User: The target is the DUF2145 domain-containing protein from Xylella fastidiosa.

Target sequence: MDYANYLLIKVRGFVSRYGLRHSHVAFVVREADGQWRVRHLLNHCKSRASELYREGLANFIGETAQTGDLRLGVLAPSLQQRLYPLLTTQNGLMQRLHEPRYSAVAYPFTTGYQNSNQWVLEIIAAALAAADGPMPDNRNKVQAWLRKAHYKPSSLHLSLGQRFGARFTVTNATTTDHPWGERISGNYSVVTVESIFNFLLERGVLIGDQSIAHQPPPSSSNSGASP

Starting nanobody, numbered sequentially: QVQLQESGGGLVQPGGSLRLSCAASGDISSFFLMGWYRQSPGKQRELVATIFSNGSTLHVYSVKGRFTISRENAKNAWYLQMNSLKPEDTGVYYCHASHKSGGDSWGQGTQVTVSS

Expert: Every structure and every effect on binding here is a computational prediction, not a measurement.

User: What do serine 98 to valine and glycine 102 to asparagine do in the binder's CDR3?

Expert: This mutant far outperforms the start in silico and becomes the incumbent. Ser98 hydrogen-bonds to target Arg30 and Trp36, whereas Val98 only packs against Trp36. Asn102, like the glycine, makes little contact. The pose shifts: binder His96 now packs on Trp36 and Asp104 hydrogen-bonds to it, while binder Arg45 loses its salt bridge to target Asp2. A better fit around Trp36 may explain the gain, but neither substitution can be credited alone.

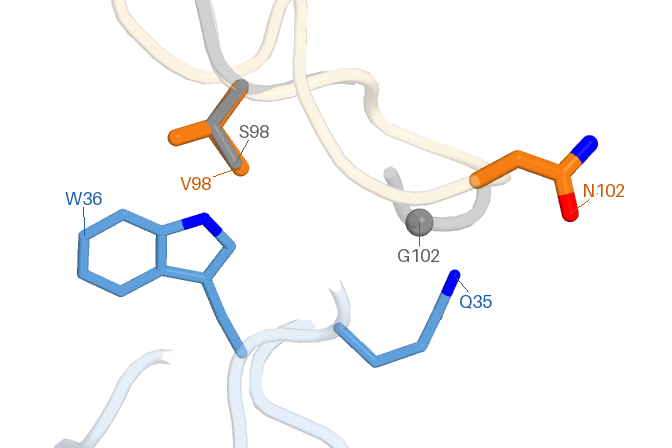
Serine 98 to valine and glycine 102 to asparagine near target Gln35 and Trp36, with old side chains gray, new ones orange and target residues blue. Here and below, any dashes link polar atoms that lie close in one sampled model; the text goes by what most predictions agree on, which may be fewer bonds.

User: What about phenylalanine 52 to tryptophan, in CDR2?

Expert: It ranks far lower than the incumbent. Phe52 rests against target Leu72 and Ile212, and tryptophan also reaches Ile61 and Leu70. The added contacts don't explain the drop, though the larger ring may fit this hydrophobic patch awkwardly.

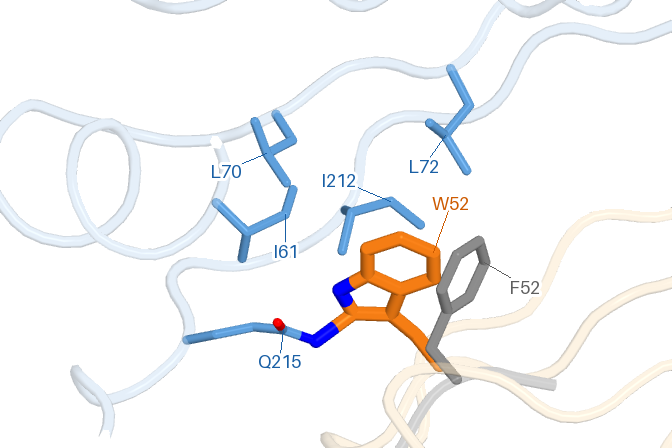
Phenylalanine 52 to tryptophan among target Ile61, Leu70, Leu72 and Ile212.

User: And phenylalanine 52 to serine, with histidine 96 to isoleucine?

Expert: The pair underperforms badly in silico, with no reliable pose. Serine gives up the ring that covers target Leu72 and Ile212, and isoleucine replaces the ring against Trp36. Either change could be responsible.

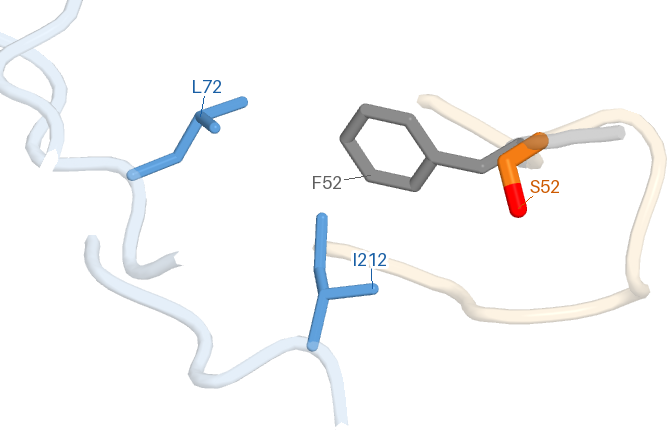
Phenylalanine 52 to serine, overlaid on the earlier pose beside target Leu72 and Ile212.

User: How do phenylalanine 52 to tyrosine and threonine 57 to glutamine fare?

Expert: They rank much lower, and the binder cannot be placed with confidence. Tyrosine would bring a hydroxyl to the nonpolar patch, while Thr57 only grazes target Gln210. Position 52 seems to need phenylalanine's size and nonpolar character, although glutamine may share the blame.

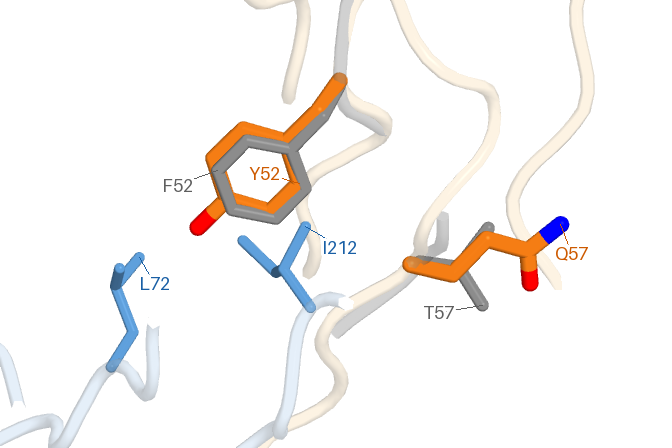
Phenylalanine 52 to tyrosine and threonine 57 to glutamine, overlaid on the earlier pose near target Leu72 and Ile212.

User: What happens with aspartate 104 to glycine, in CDR3?

Expert: The mutant ranks far below the incumbent and has no dependable pose. Asp104 forms a salt bridge with target Arg30 and a hydrogen bond with Trp36. Glycine has no side chain to do either, so it probably removes an anchor.

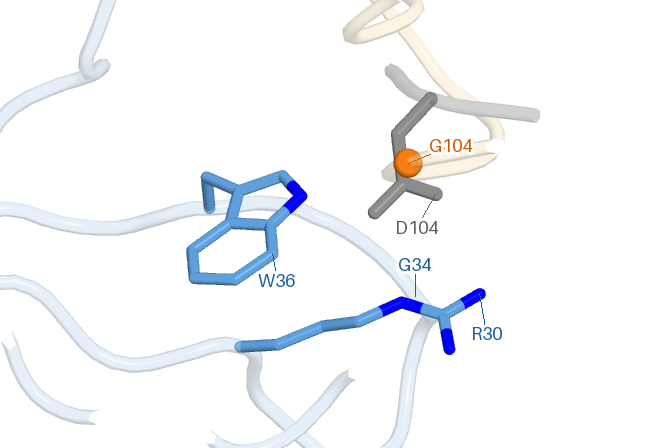
Aspartate 104 to glycine near target Arg30, Gly34 and Trp36.

User: And glycine 103 to histidine with aspartate 104 to glutamate?

Expert: This pair underperforms in silico. Glu104 keeps the salt bridge and hydrogen bond, but packs on target Gly34 instead of Trp36. His103 hydrogen-bonds to target Gln35, which glycine only brushes. The longer acid or the bulkier neighbor may strain the loop.

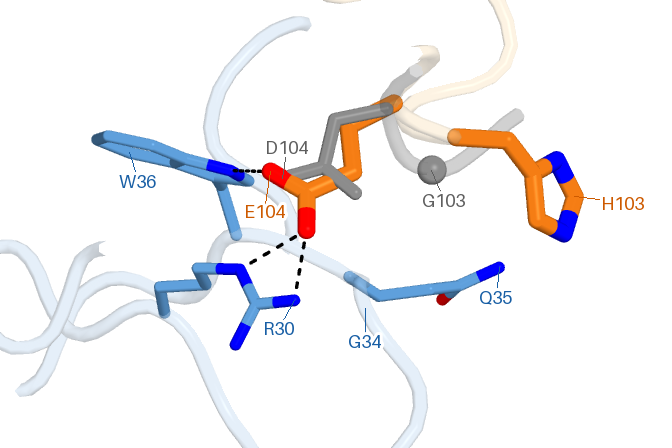
Glycine 103 to histidine and aspartate 104 to glutamate beside target Arg30, Gly34, Gln35 and Trp36.

User: What does serine 30 to arginine do in CDR1?

Expert: It ranks about level, so the incumbent stays. Neither side chain makes steady contact with the target, which probably explains why the added charge matters so little.

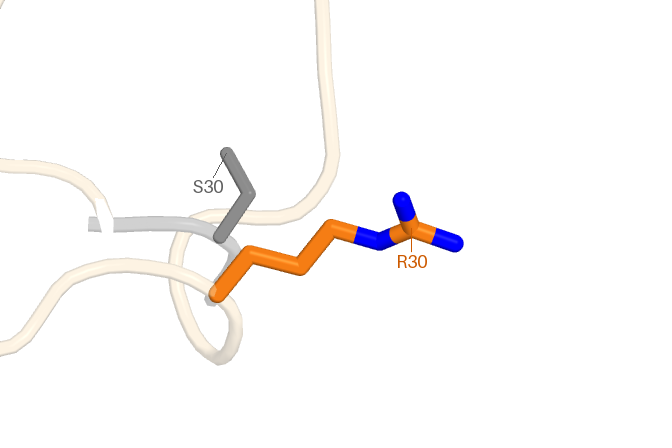
Serine 30 to arginine, with no target residue close enough to draw.

User: And phenylalanine 32 to glutamine, in the same loop?

Expert: It ranks higher and becomes the incumbent. Phe32 packs on target Leu57 and Ile61, while Gln32 lies against Leu57 and Ala58. Binder Asn102 now reaches Leu57 too, and binder Asn54 touches target Gln215 and hydrogen-bonds to the Ala213 backbone. The slimmer, flexible side chain may let neighboring loops settle closer.

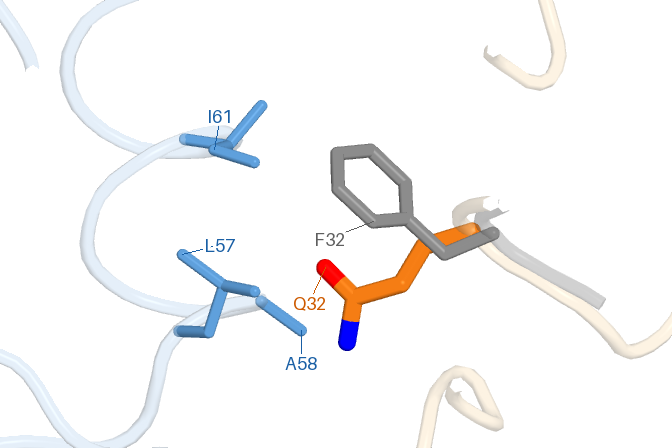
Phenylalanine 32 to glutamine beside target Leu57, Ala58 and Ile61.

User: What about glycine 103 to proline plus aspartate 104 to tyrosine?

Expert: Together they rank far lower, leaving the pose uncertain. Tyrosine cannot replace the charge that pairs with target Arg30, and proline restricts a flexible backbone near Gly34 and Gln35. Both could contribute.

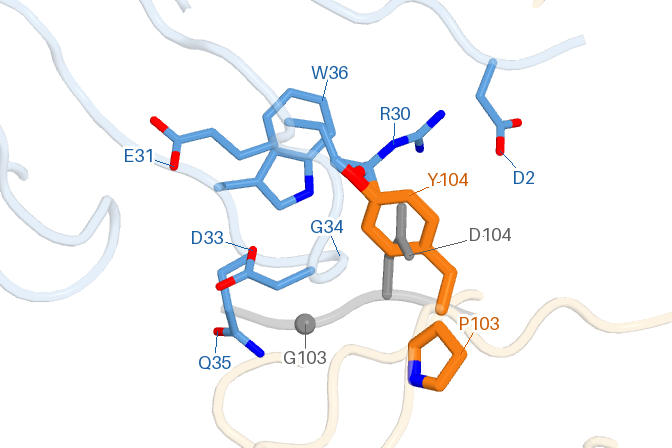
Glycine 103 to proline and aspartate 104 to tyrosine near target Arg30, Gly34, Gln35 and Trp36.

User: How about serine 56 to leucine, in CDR2, with glycine 103 to serine?

Expert: This mutant underperforms by a wide margin in silico. Ser56 touches target Ile212, and leucine adds Leu72, but binder Asn54 loses its contacts with Ala213 and Gln215, and binder Leu58 leaves Asp209. Ser103 stays as peripheral as the glycine. Leucine may displace CDR2, though its effect is not isolated.

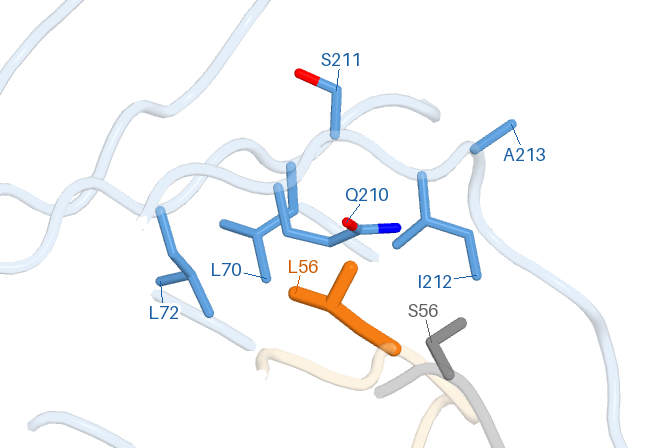
Serine 56 to leucine near target Leu72, Gln210 and Ile212.

User: And glutamine 32 to isoleucine with serine 56 to methionine?

Expert: The ranking falls steeply, and no trustworthy pose emerges. Isoleucine puts a branched, nonpolar group where glutamine meets target Leu57 and Ala58, and methionine adds bulk by Ile212. Crowding at either site is plausible.

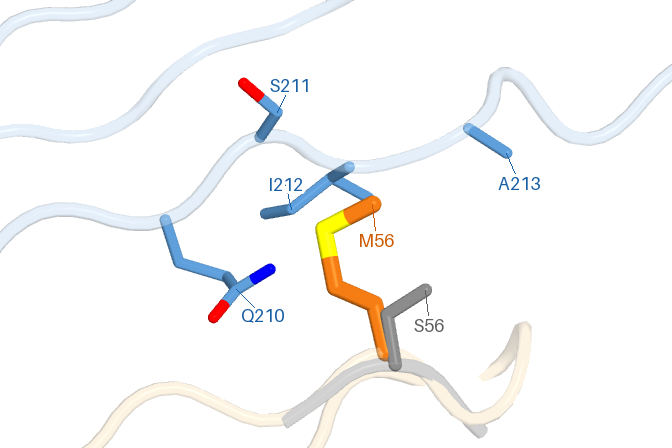
Serine 56 to methionine, overlaid on the earlier pose near target Gln210, Ser211, Ile212 and Ala213.

User: What do threonine 57 to valine and lysine 100 to arginine do?

Expert: They outperform the incumbent in silico and are carried forward. Before and after, binder residue 57 only skims target Gln210, and residue 100 only skims Ala58. Binder Asn54 even loses its contacts with Ala213 and Gln215, so the contacts don't account for this gain.

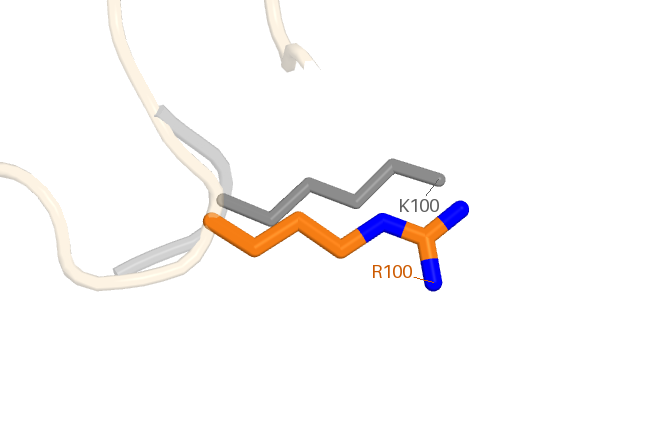
Lysine 100 to arginine, with no target residue close enough to draw.

User: What about serine 56 to threonine?

Expert: It ranks far lower, without a credible pose. Threonine keeps the hydroxyl and adds just a methyl group beside target Ile212. Together with the leucine and methionine mutants, this suggests little tolerance for anything larger than serine.

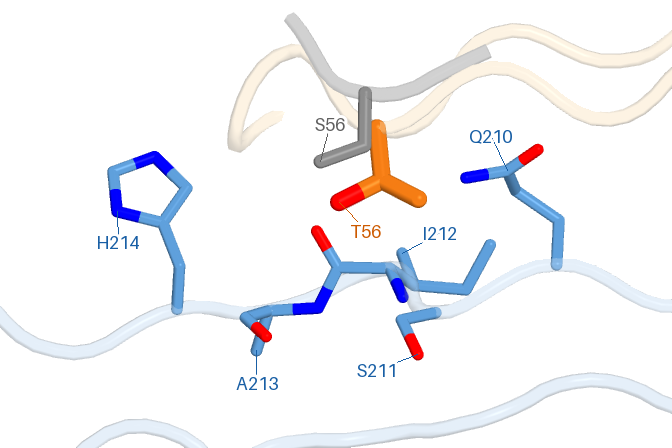
Serine 56 to threonine, overlaid on the earlier pose near target Gln210, Ile212 and Ala213.

User: And leucine 58 to arginine with valine 98 to tyrosine?

Expert: The pair underperforms heavily in silico, and its placement is unresolved. Leu58 packs against target Leu72, Val74, Asp209 and Gln210, so arginine would put a charge on a partly hydrophobic surface. Tyrosine may be too large for valine's place against Trp36. Their effects cannot be separated.

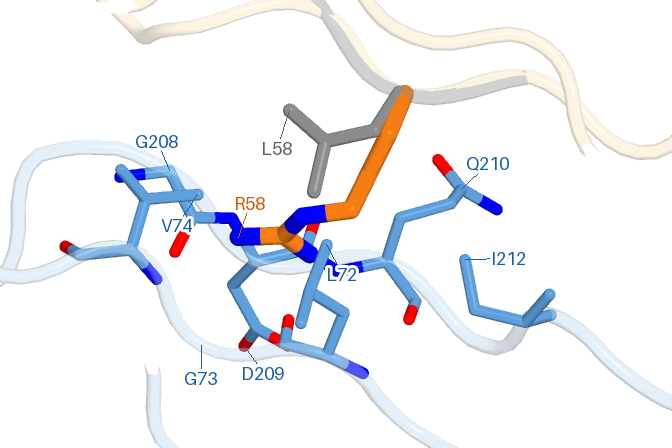
Leucine 58 to arginine, overlaid on the earlier pose near target Leu72, Val74, Asp209 and Gln210.

User: Which design is best overall, and what does this target want?

Expert: The incumbent carrying Gln32, Val57, Val98, Arg100 and Asn102 ranks far higher than the start, with a confidently predicted interface.

Its sequence: QVQLQESGGGLVQPGGSLRLSCAASGDISSFQLMGWYRQSPGKQRELVATIFSNGSVLHVYSVKGRFTISRENAKNAWYLQMNSLKPEDTGVYYCHAVHRSNGDSWGQGTQVTVSS

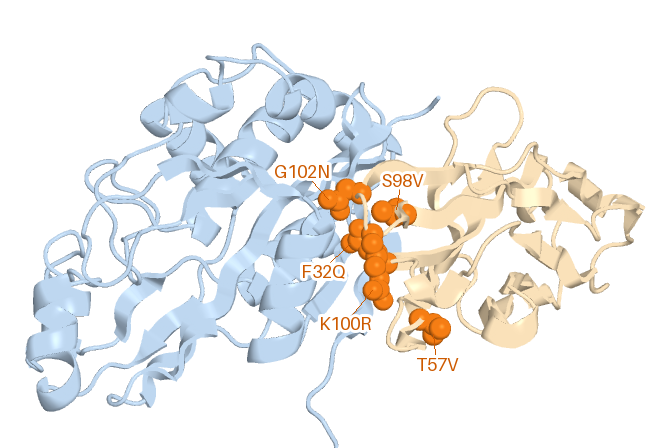
The final complex, with the target pale blue, the binder pale orange and side chains that differ from the start as orange spheres.

In CDR3, the predictions favor Asp104 pairing with target Arg30, and His96 and a compact Val98 against Trp36. In CDR2, they favor Phe52 and Leu58 on the hydrophobic patch of target Leu72, Val74 and Ile212, with a small Ser56 alongside. In CDR1, glutamine beats phenylalanine at 32, where it ends up hydrogen-bonding to the target Ala58 backbone, as does binder Asn102.

The framework also contributes, though no mutant tests it: binder Tyr37 hydrogen-bonds to target Tyr6, and Tyr61 pairs backbones with Ile207.

The predictions argue against enlarging 52 or 56 and against losing the acid at 104. Replacing Gly103 also looks risky, though it is never changed alone. Extra contacts are not enough by themselves, since several mutants gain them and still rank lower.